A two-helix minibinder against a VapC family toxin

A tryptophan sits among the hydrophobic helix residues at one end of this site on a type II toxin-antitoxin system VapC family toxin from Mucilaginibacter. The binder has 84 residues. No binding measurements enter these pages, and every structure and effect is a prediction.

Target sequence: MQFLIDTHVLIWYLDGSEKLPDRIRNIINDTDNDIIVSIVSLWEVVIKTSKHKRLSIDITFADVYNHIVDRDYLLLNVSLQHLNTLETLTLHHGDPFDRMLIAQALTEGLTIISADRQFDAYPANVSW

Starting binder: SEEKREKIREFLDQSQILTDQYFSLKKEIKQVKKEIKESDGFASKEAKEERLKSLKKLSKFLTKQFVELEFHGFEMFLEEMAEN

The predicted pose of the binder on its target:
């Protein structure tokens, strides 16, 4: 099954955080699942680190990047189709990172793993 | 502007080429990993593990180029949003 994980989920996984439920950790660890990380999530890590608003005290961009490469997660770029879908989305909130993740999930038919209940306002499938 | 629209189109074209290469490589890596897991011969397994090592080395190279191109495109996108 294919899952698009958000930035916080990825950080919590790397950090061993208790905020990540065992059910979600098991989904990520299951080798039969395709774990997909958006390029937008990598960009979010870079931006928040440079603004001193870090997603984690101990997790760096290099940690995130190396983990993706080492575990062979699928890194999903932004395509023209994703941008077309984004144009059609109603502006429910202002976070461009979240809106892009939703557009990508809708376009690709992916289930999003995120604790953020704001995703529930969109027609995307969300798992937590 | 027309000049920025053309740069975005060039970016999307280049991104598609790298995307096809990247995803094709990731499929091959996944397939080789599956073959290693199902292998019952040491010599056959060793040859496949050597291929996997080569594929992962190429994957590191392509991932770097992929991320660098996509970050450039993302900066262009943010500039367009800020100009609104």
């Amino acid at each position: 099954m294919q899952f698009l994980i958000d930035t916080h989920v990825l950080i919590w996984y790397l950090d061993g955080s208790e905020k990540l439920p065992d059910r979600i950790r098991n989904i990520i660890n299951d080798t039969d699942n395709d774990i997909i990380v958006s390029i937008v999530s990598l960009w979010e890590v870079v931006i928040k680190t440079s603004k001193h608003k870090r997603l984690s005290i101990d997790i760096t961009f290099a940690d995130v990047y190396n983990h993706i490469v080492d575990r062979d997660y699928l890194l999903l770029n932004v395509s023209l189709q994703h941008l077309n879908t984004l144009e059609t989305l109603t502006l429910h909130h202002g976070d461009p990172f979240d809106r892009m993740l939703i557009a990508q999930a809708l376009t690709e038919g992916l289930t999003i793993i995120s604790a953020d209940r704001q995703f529930d306002a969109y027609p995307a499938n969300v798992s937590w | 502007s027309e000049e920025k629209r053309e740069k975005i189109r060039e970016f999307l074209d280049q991104s598609q080429i790298l995307t096809d290469q990247y995803f094709s490589l990731k499929k091959e890596i996944k397939q080789v990993k599956k073959e290693i897991k199902e292998s019952d011969g040491f010599a056959s397994k060793e040859a496949k593990e050597e291929r996997l090592k080569s594929l992962k080395k190429l994957s590191k190279f392509l991932t770097k180029q992929f991320v660098e191109l996509e970050f450039h495109g993302f900066e262009m996108f943010l500039e367009e949003m800020a100009e609104n």

The tryptophan is target W43, met by F71, F74 and L78 of binder helix 2. Helix 1 runs along target L74 to N77, and several binder lysines pair with target D34 and D72. Each mutant is made from the best design so far, called the parent, and compared with it.

Replacing T with N at position 19 and F with Y at position 23 is predicted to be beneficial. Both lie in helix 1. Binder F23 rested against target L76, whereas Y23 contacts L75 and hydrogen bonds to the backbone of L75 and N77, as its added hydroxyl allows. Binder N19 touches target N77 without the threonine's hydrogen bond. The shares of the gain cannot be separated here, and both replacements are kept.

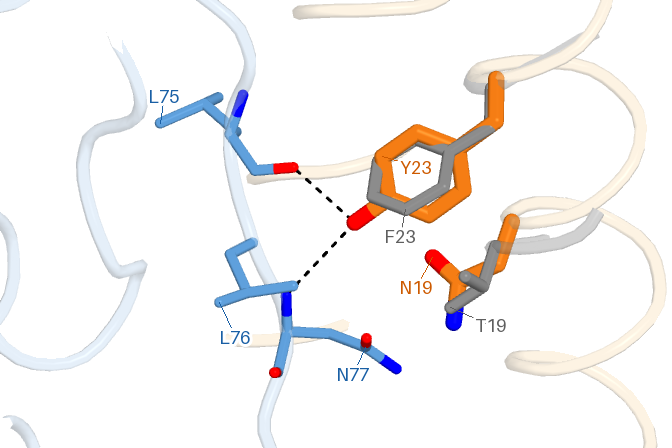
Binder F to Y at position 23 and T to N at 19 beside target L75, L76 and N77, with old side chains gray, new ones orange and target residues blue. Each close-up shows one of several predicted models, with close polar atoms joined by dashes; the discussion ignores those that don't recur across predictions.

A helix 2 mutant with K to V at positions 60 and 64, V to I at 67 and F to Y at 71 is predicted to bind far more weakly. It cannot be placed reliably on the target. In the parent, the first three residues meet target Y65 or V69, and binder F71 nestles among target I39, L42, W43, V46 and F61. Burying a hydroxyl there could be costly, as could adding valines to a helix. The parent stays.

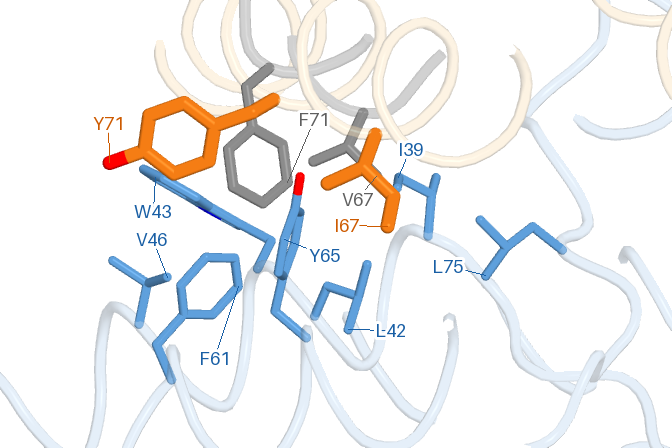
Binder V to I at position 67 and F to Y at 71, with target I39, L42, W43, V46, F61, Y65 and L75.

With F to L at position 74 and L to I at 78, the design is expected to be a much stronger binder. Binder L74 keeps the phenylalanine's contacts with target V40 and W43 and adds I39, while I78 stays against W43. Binder V67 and F77 reach target L42 and L83, though binder K37 loses a salt bridge to target D32. The smaller leucine may let helix 2 settle closer. This mutant becomes the parent.

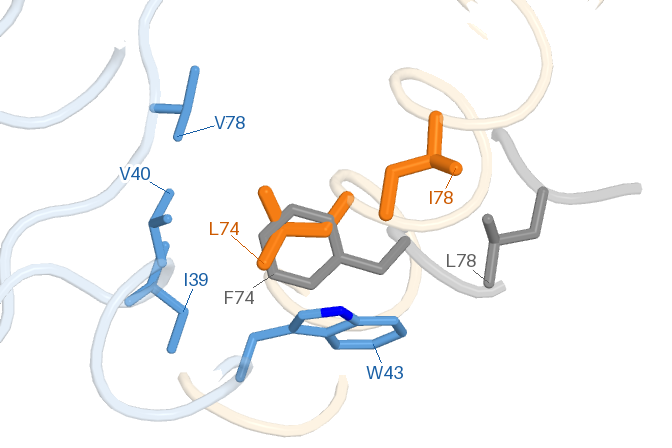
Binder F to L at position 74 and L to I at 78 near target I39, V40, W43 and V78.

E to H at position 70 outperforms the parent in silico and is carried forward. Both side chains lie against target I39 and N77, so the contacts alone do not explain the gain. A largely neutral, polar ring may be easier than a carboxylate to shelter beside an isoleucine.

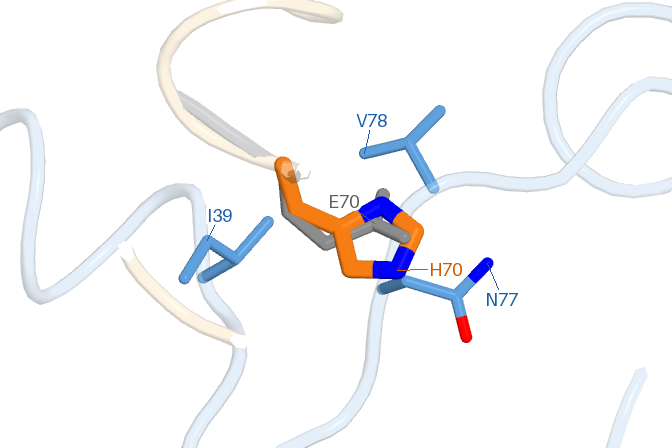
Binder E to H at position 70, with target I39, N77 and V78.

K to I at position 56 with H to M at 70 gives a much poorer predicted binder. Binder K56 formed a salt bridge with target D72 and a hydrogen bond to the D70 backbone, and isoleucine can make neither. Binder M70 keeps target I39 and N77 and adds L75. The lost lysine is a plausible cause, though methionine may contribute. Neither is kept.

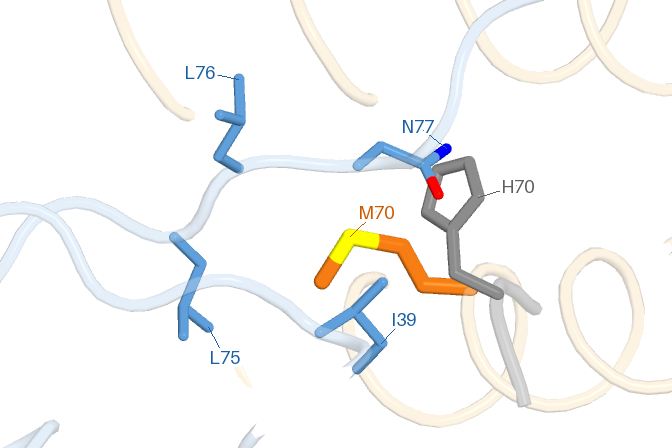
Binder H to M at position 70 near target I39, L75, L76 and N77.

The pair K to E at position 26 and F to S at 77 is predicted to be strongly deleterious. No dependable complex emerges. Binder K26 paired with target D72 and leaned on target L74, so glutamate would bring like charges together. Serine would also give up the contact of binder F77 with target L83. The parent is unchanged.

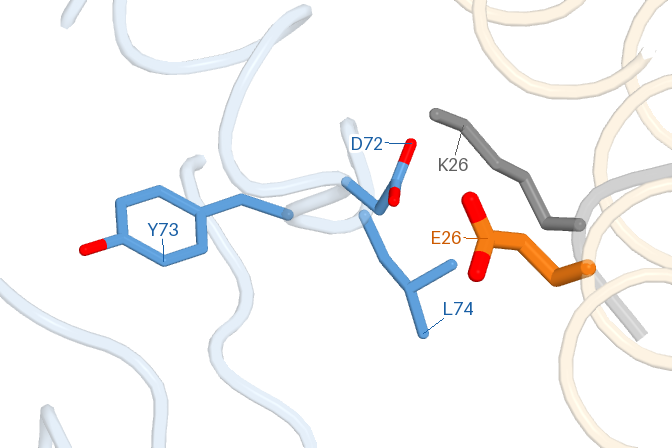
Binder K to E at position 26, laid onto the parent's pose, with target D72, Y73 and L74.

Combining Y to L at position 22, I to L at 29, F to T at 66 and L to I at 74 underperforms badly in silico. The binding mode becomes uncertain. Binder Y22 hydrogen bonded to the backbone of target L75, and both it and F66 covered that leucine, so removing the two rings may strip the middle of the interface. Binder I29 only grazed target D72, and binder L74 met target I39, V40 and W43. All four replacements are dropped.

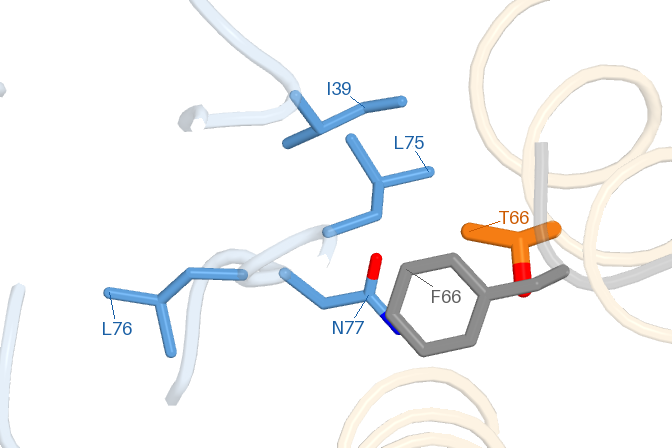
Binder F to T at position 66 beside target I39, L75, L76 and N77.

N to T at position 19, restoring the starting residue, is predicted to bind much more weakly. In the current parent, binder N19 hydrogen bonds to target N77, while threonine makes no lasting contact. Binder H70 picks up a hydrogen bond to N77, apparently without compensating, and binder L74 loses target V40. This single replacement shows that the model favors asparagine in this background, and it stays.

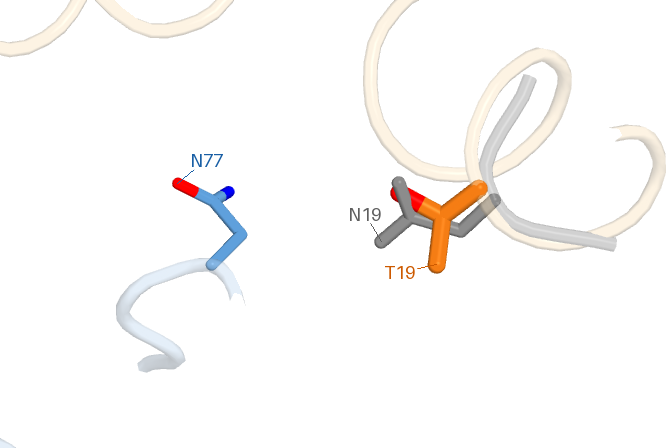
Binder N to T at position 19 next to target N77.

N to H at position 19 is expected to make a far weaker binder. Histidine only brushes target N77, and the hydrogen bond disappears. Together with the threonine result, this suggests that the reach and geometry of the amide matter more than polarity alone. Binder N19 is retained.

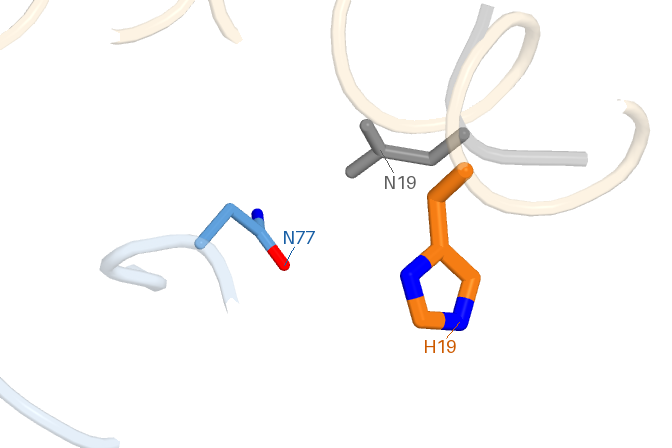
Binder N to H at position 19 next to target N77.

In helix 1, K to R at position 30 with K to I at 33 is predicted to be deleterious. Binder R30 preserves the salt bridge to target D34, but I33 abandons the one to D72, and binder K56 loses its hydrogen bond to the target D70 backbone. Weaker pairing with this acidic loop is the likely cost. The parent stands.

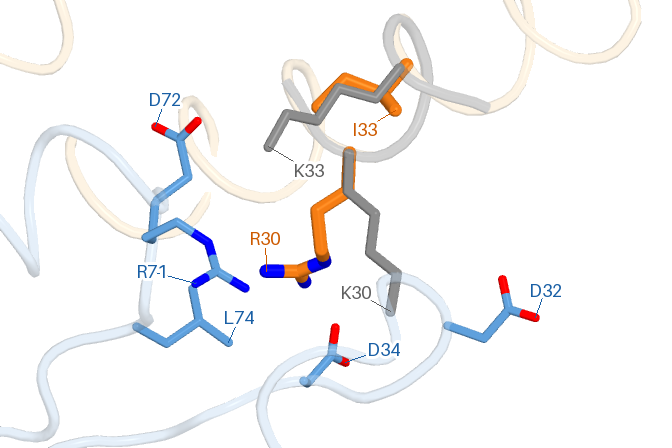
Binder K to R at position 30 and K to I at 33, with target D32, D34, R71, D72 and L74.

K to L at both positions 30 and 60 yields a poorer predicted binder. Binder L30 trades the salt bridge to target D34 for glancing contact, while L60 touches target V69 as the lysine did. Binder L74 and F77 also lose target V40 and L83, and new hydrogen bonds elsewhere do not appear to offset these losses. The mutant is set aside.

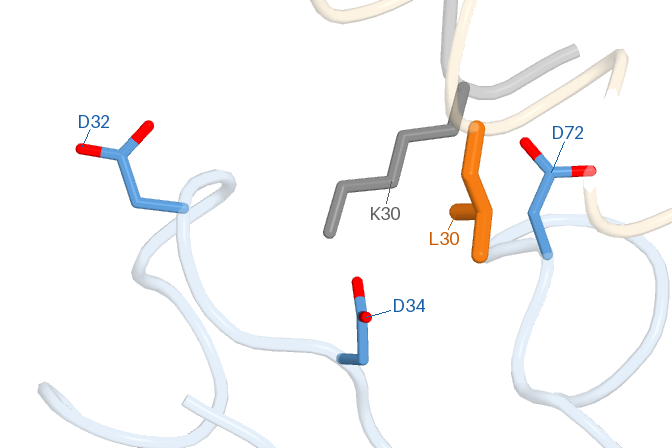
Binder K to L at position 30 near target D32, D34 and D72.

The mutant with H to N at position 70 and E to Q at 75 underperforms in silico. The smaller binder N70 keeps target I39 but loses N77, and binder Q75 scarcely meets target W43, where the glutamate rested. Either loss could loosen helix 2, and neither replacement is kept.

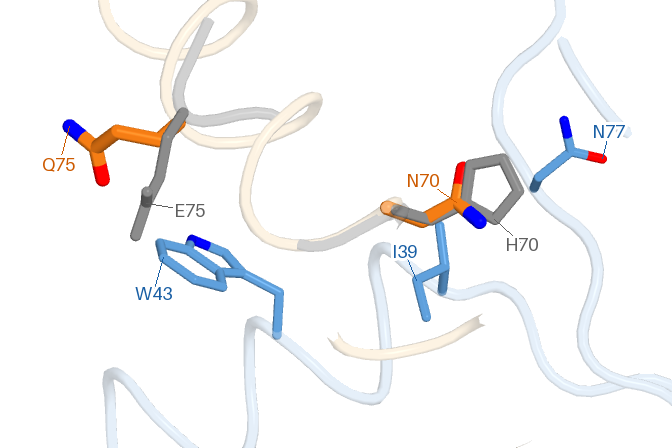
Binder H to N at position 70 and E to Q at 75, with target I39, W43 and N77.

T to L at position 63 with H to M at 70 is predicted to bind far more weakly. Its placement on the target is unresolved. Binder T63 sat against target Y65 and V69, where leucine may be too bulky. Methionine, replacing the histidine beside target I39 and N77, has now featured in two much poorer predicted binders, though never alone. The parent remains.

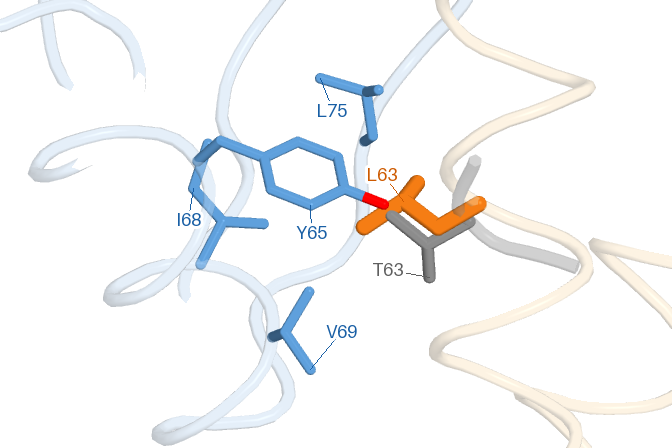
Binder T to L at position 63 among target Y65, I68, V69 and L75.

Together, F to Y at position 11, F to V at 61, T to S at 63 and I to L at 78 make a better predicted binder. Binder Y11 newly skims target N77 and V78, and position 61 remains off the interface. Binder S63 touches target Y65 and V69 more lightly than threonine, and L78 keeps target W43. Binder K30 gains a hydrogen bond to the target D32 backbone, while K60 loses target V69. These modest shifts offer no clear explanation. All four replacements pass into the new parent.

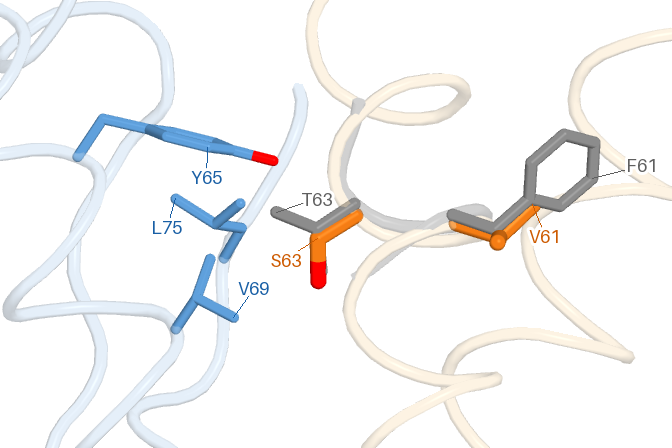
Binder T to S at position 63 and F to V at 61, with target Y65, V69 and L75.

K to D at position 56 with F to L at 66 is expected to be a much weaker binder. The model finds no convincing arrangement. Aspartate would put a negative charge where binder K56 engaged target D70 and D72, and leucine offers less surface than the ring spanning target L75, L76 and N77. Both are discarded.

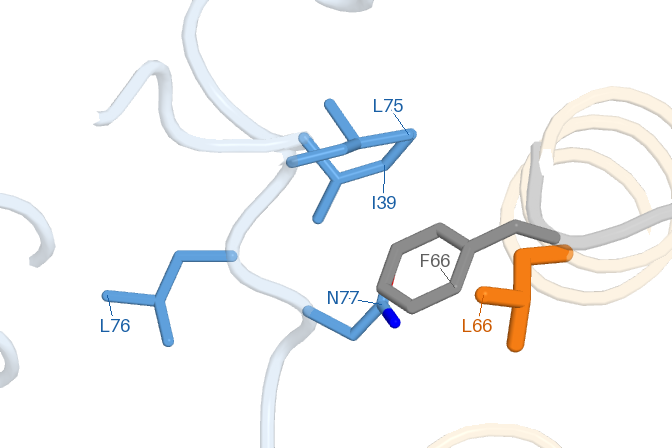
Binder F to L at position 66 beside target I39, L75, L76 and N77.

Replacing I with E at position 29 and V with I at 67 is predicted to be deleterious. Binder I67 adds target L42 and L75 to the valine's I39 and Y65. However, binder E29 puts a like charge near target D72, where isoleucine rested, and binder K26 loses its salt bridge to that aspartate. Repulsion may outweigh the extra packing. The parent is retained.

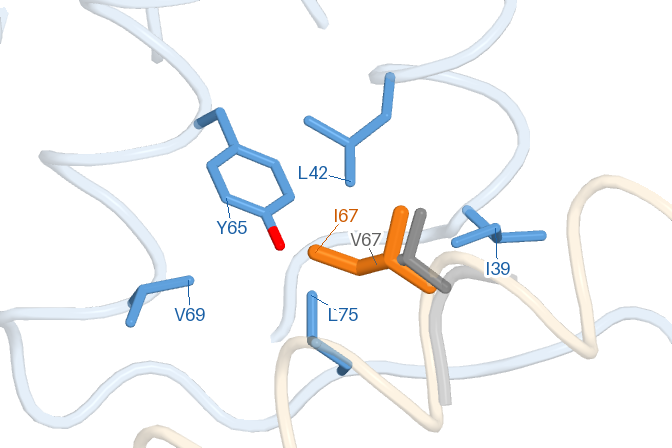
Binder V to I at position 67, with target I39, L42, Y65, V69 and L75.

K to R at position 33 with F to A at 77 is predicted to bind more weakly. Binder R33 maintains the salt bridge to target D72. Alanine cannot reach target V78, L80 and L83 as binder F77 did, and binder L12 also loses target L80. Uncovering this hydrophobic patch seems the likelier cause. Neither replacement is adopted.

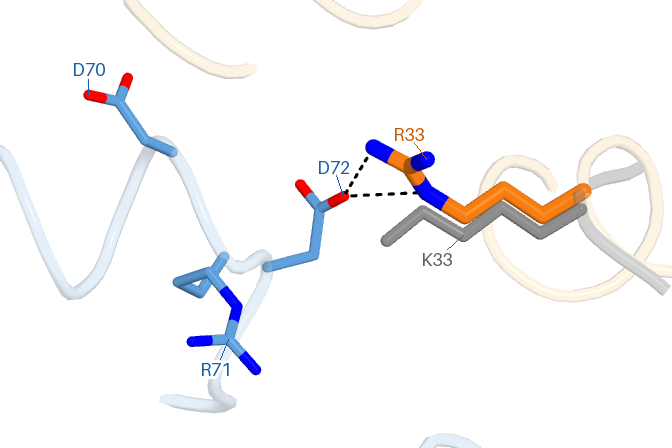
Binder K to R at position 33 near target D70, R71 and D72.

The best design overall is the parent that acquired Y11, V61 and S63, and it also differs from the start at N19, Y23, H70 and L74. It is predicted to bind far more tightly than the starting binder, with a confidently modelled interface.

Final binder: SEEKREKIREYLDQSQILNDQYYSLKKEIKQVKKEIKESDGFASKEAKEERLKSLKKLSKVLSKQFVELHFHGLEMFLEEMAEN

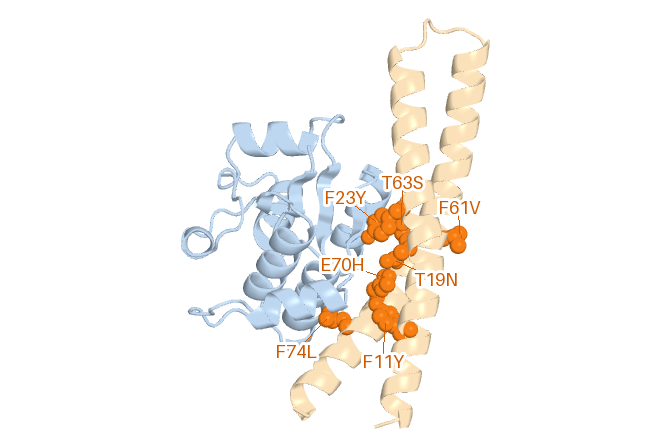
The whole final complex, with the target pale blue, the binder pale orange and side chains that differ from the start as orange spheres.

The predictions favor hydrophobic side chains on helix 2: binder F71, L74 and L78 around target W43, V67 against target I39 and Y65, F66 over target L75, and F77 on target V78, L80 and L83. In the middle, they favor tyrosines at binder positions 22 and 23 to hydrogen bond with the target L75 backbone, with binder N19 and H70 beside target N77. At the acidic end, they favor positive charge, from binder K26, K33 and K56 at target D72 and binder K30 at target D34.

The predictions disfavor threonine or histidine at binder position 19, acidic residues near target D72, hydrophobic replacements for the paired lysines, shrinking the rings at binder positions 22, 66 and 77, and possibly added bulk at 63. Only positions 19 and 70 are tested singly, so the other preferences are inferred from contacts and combined replacements.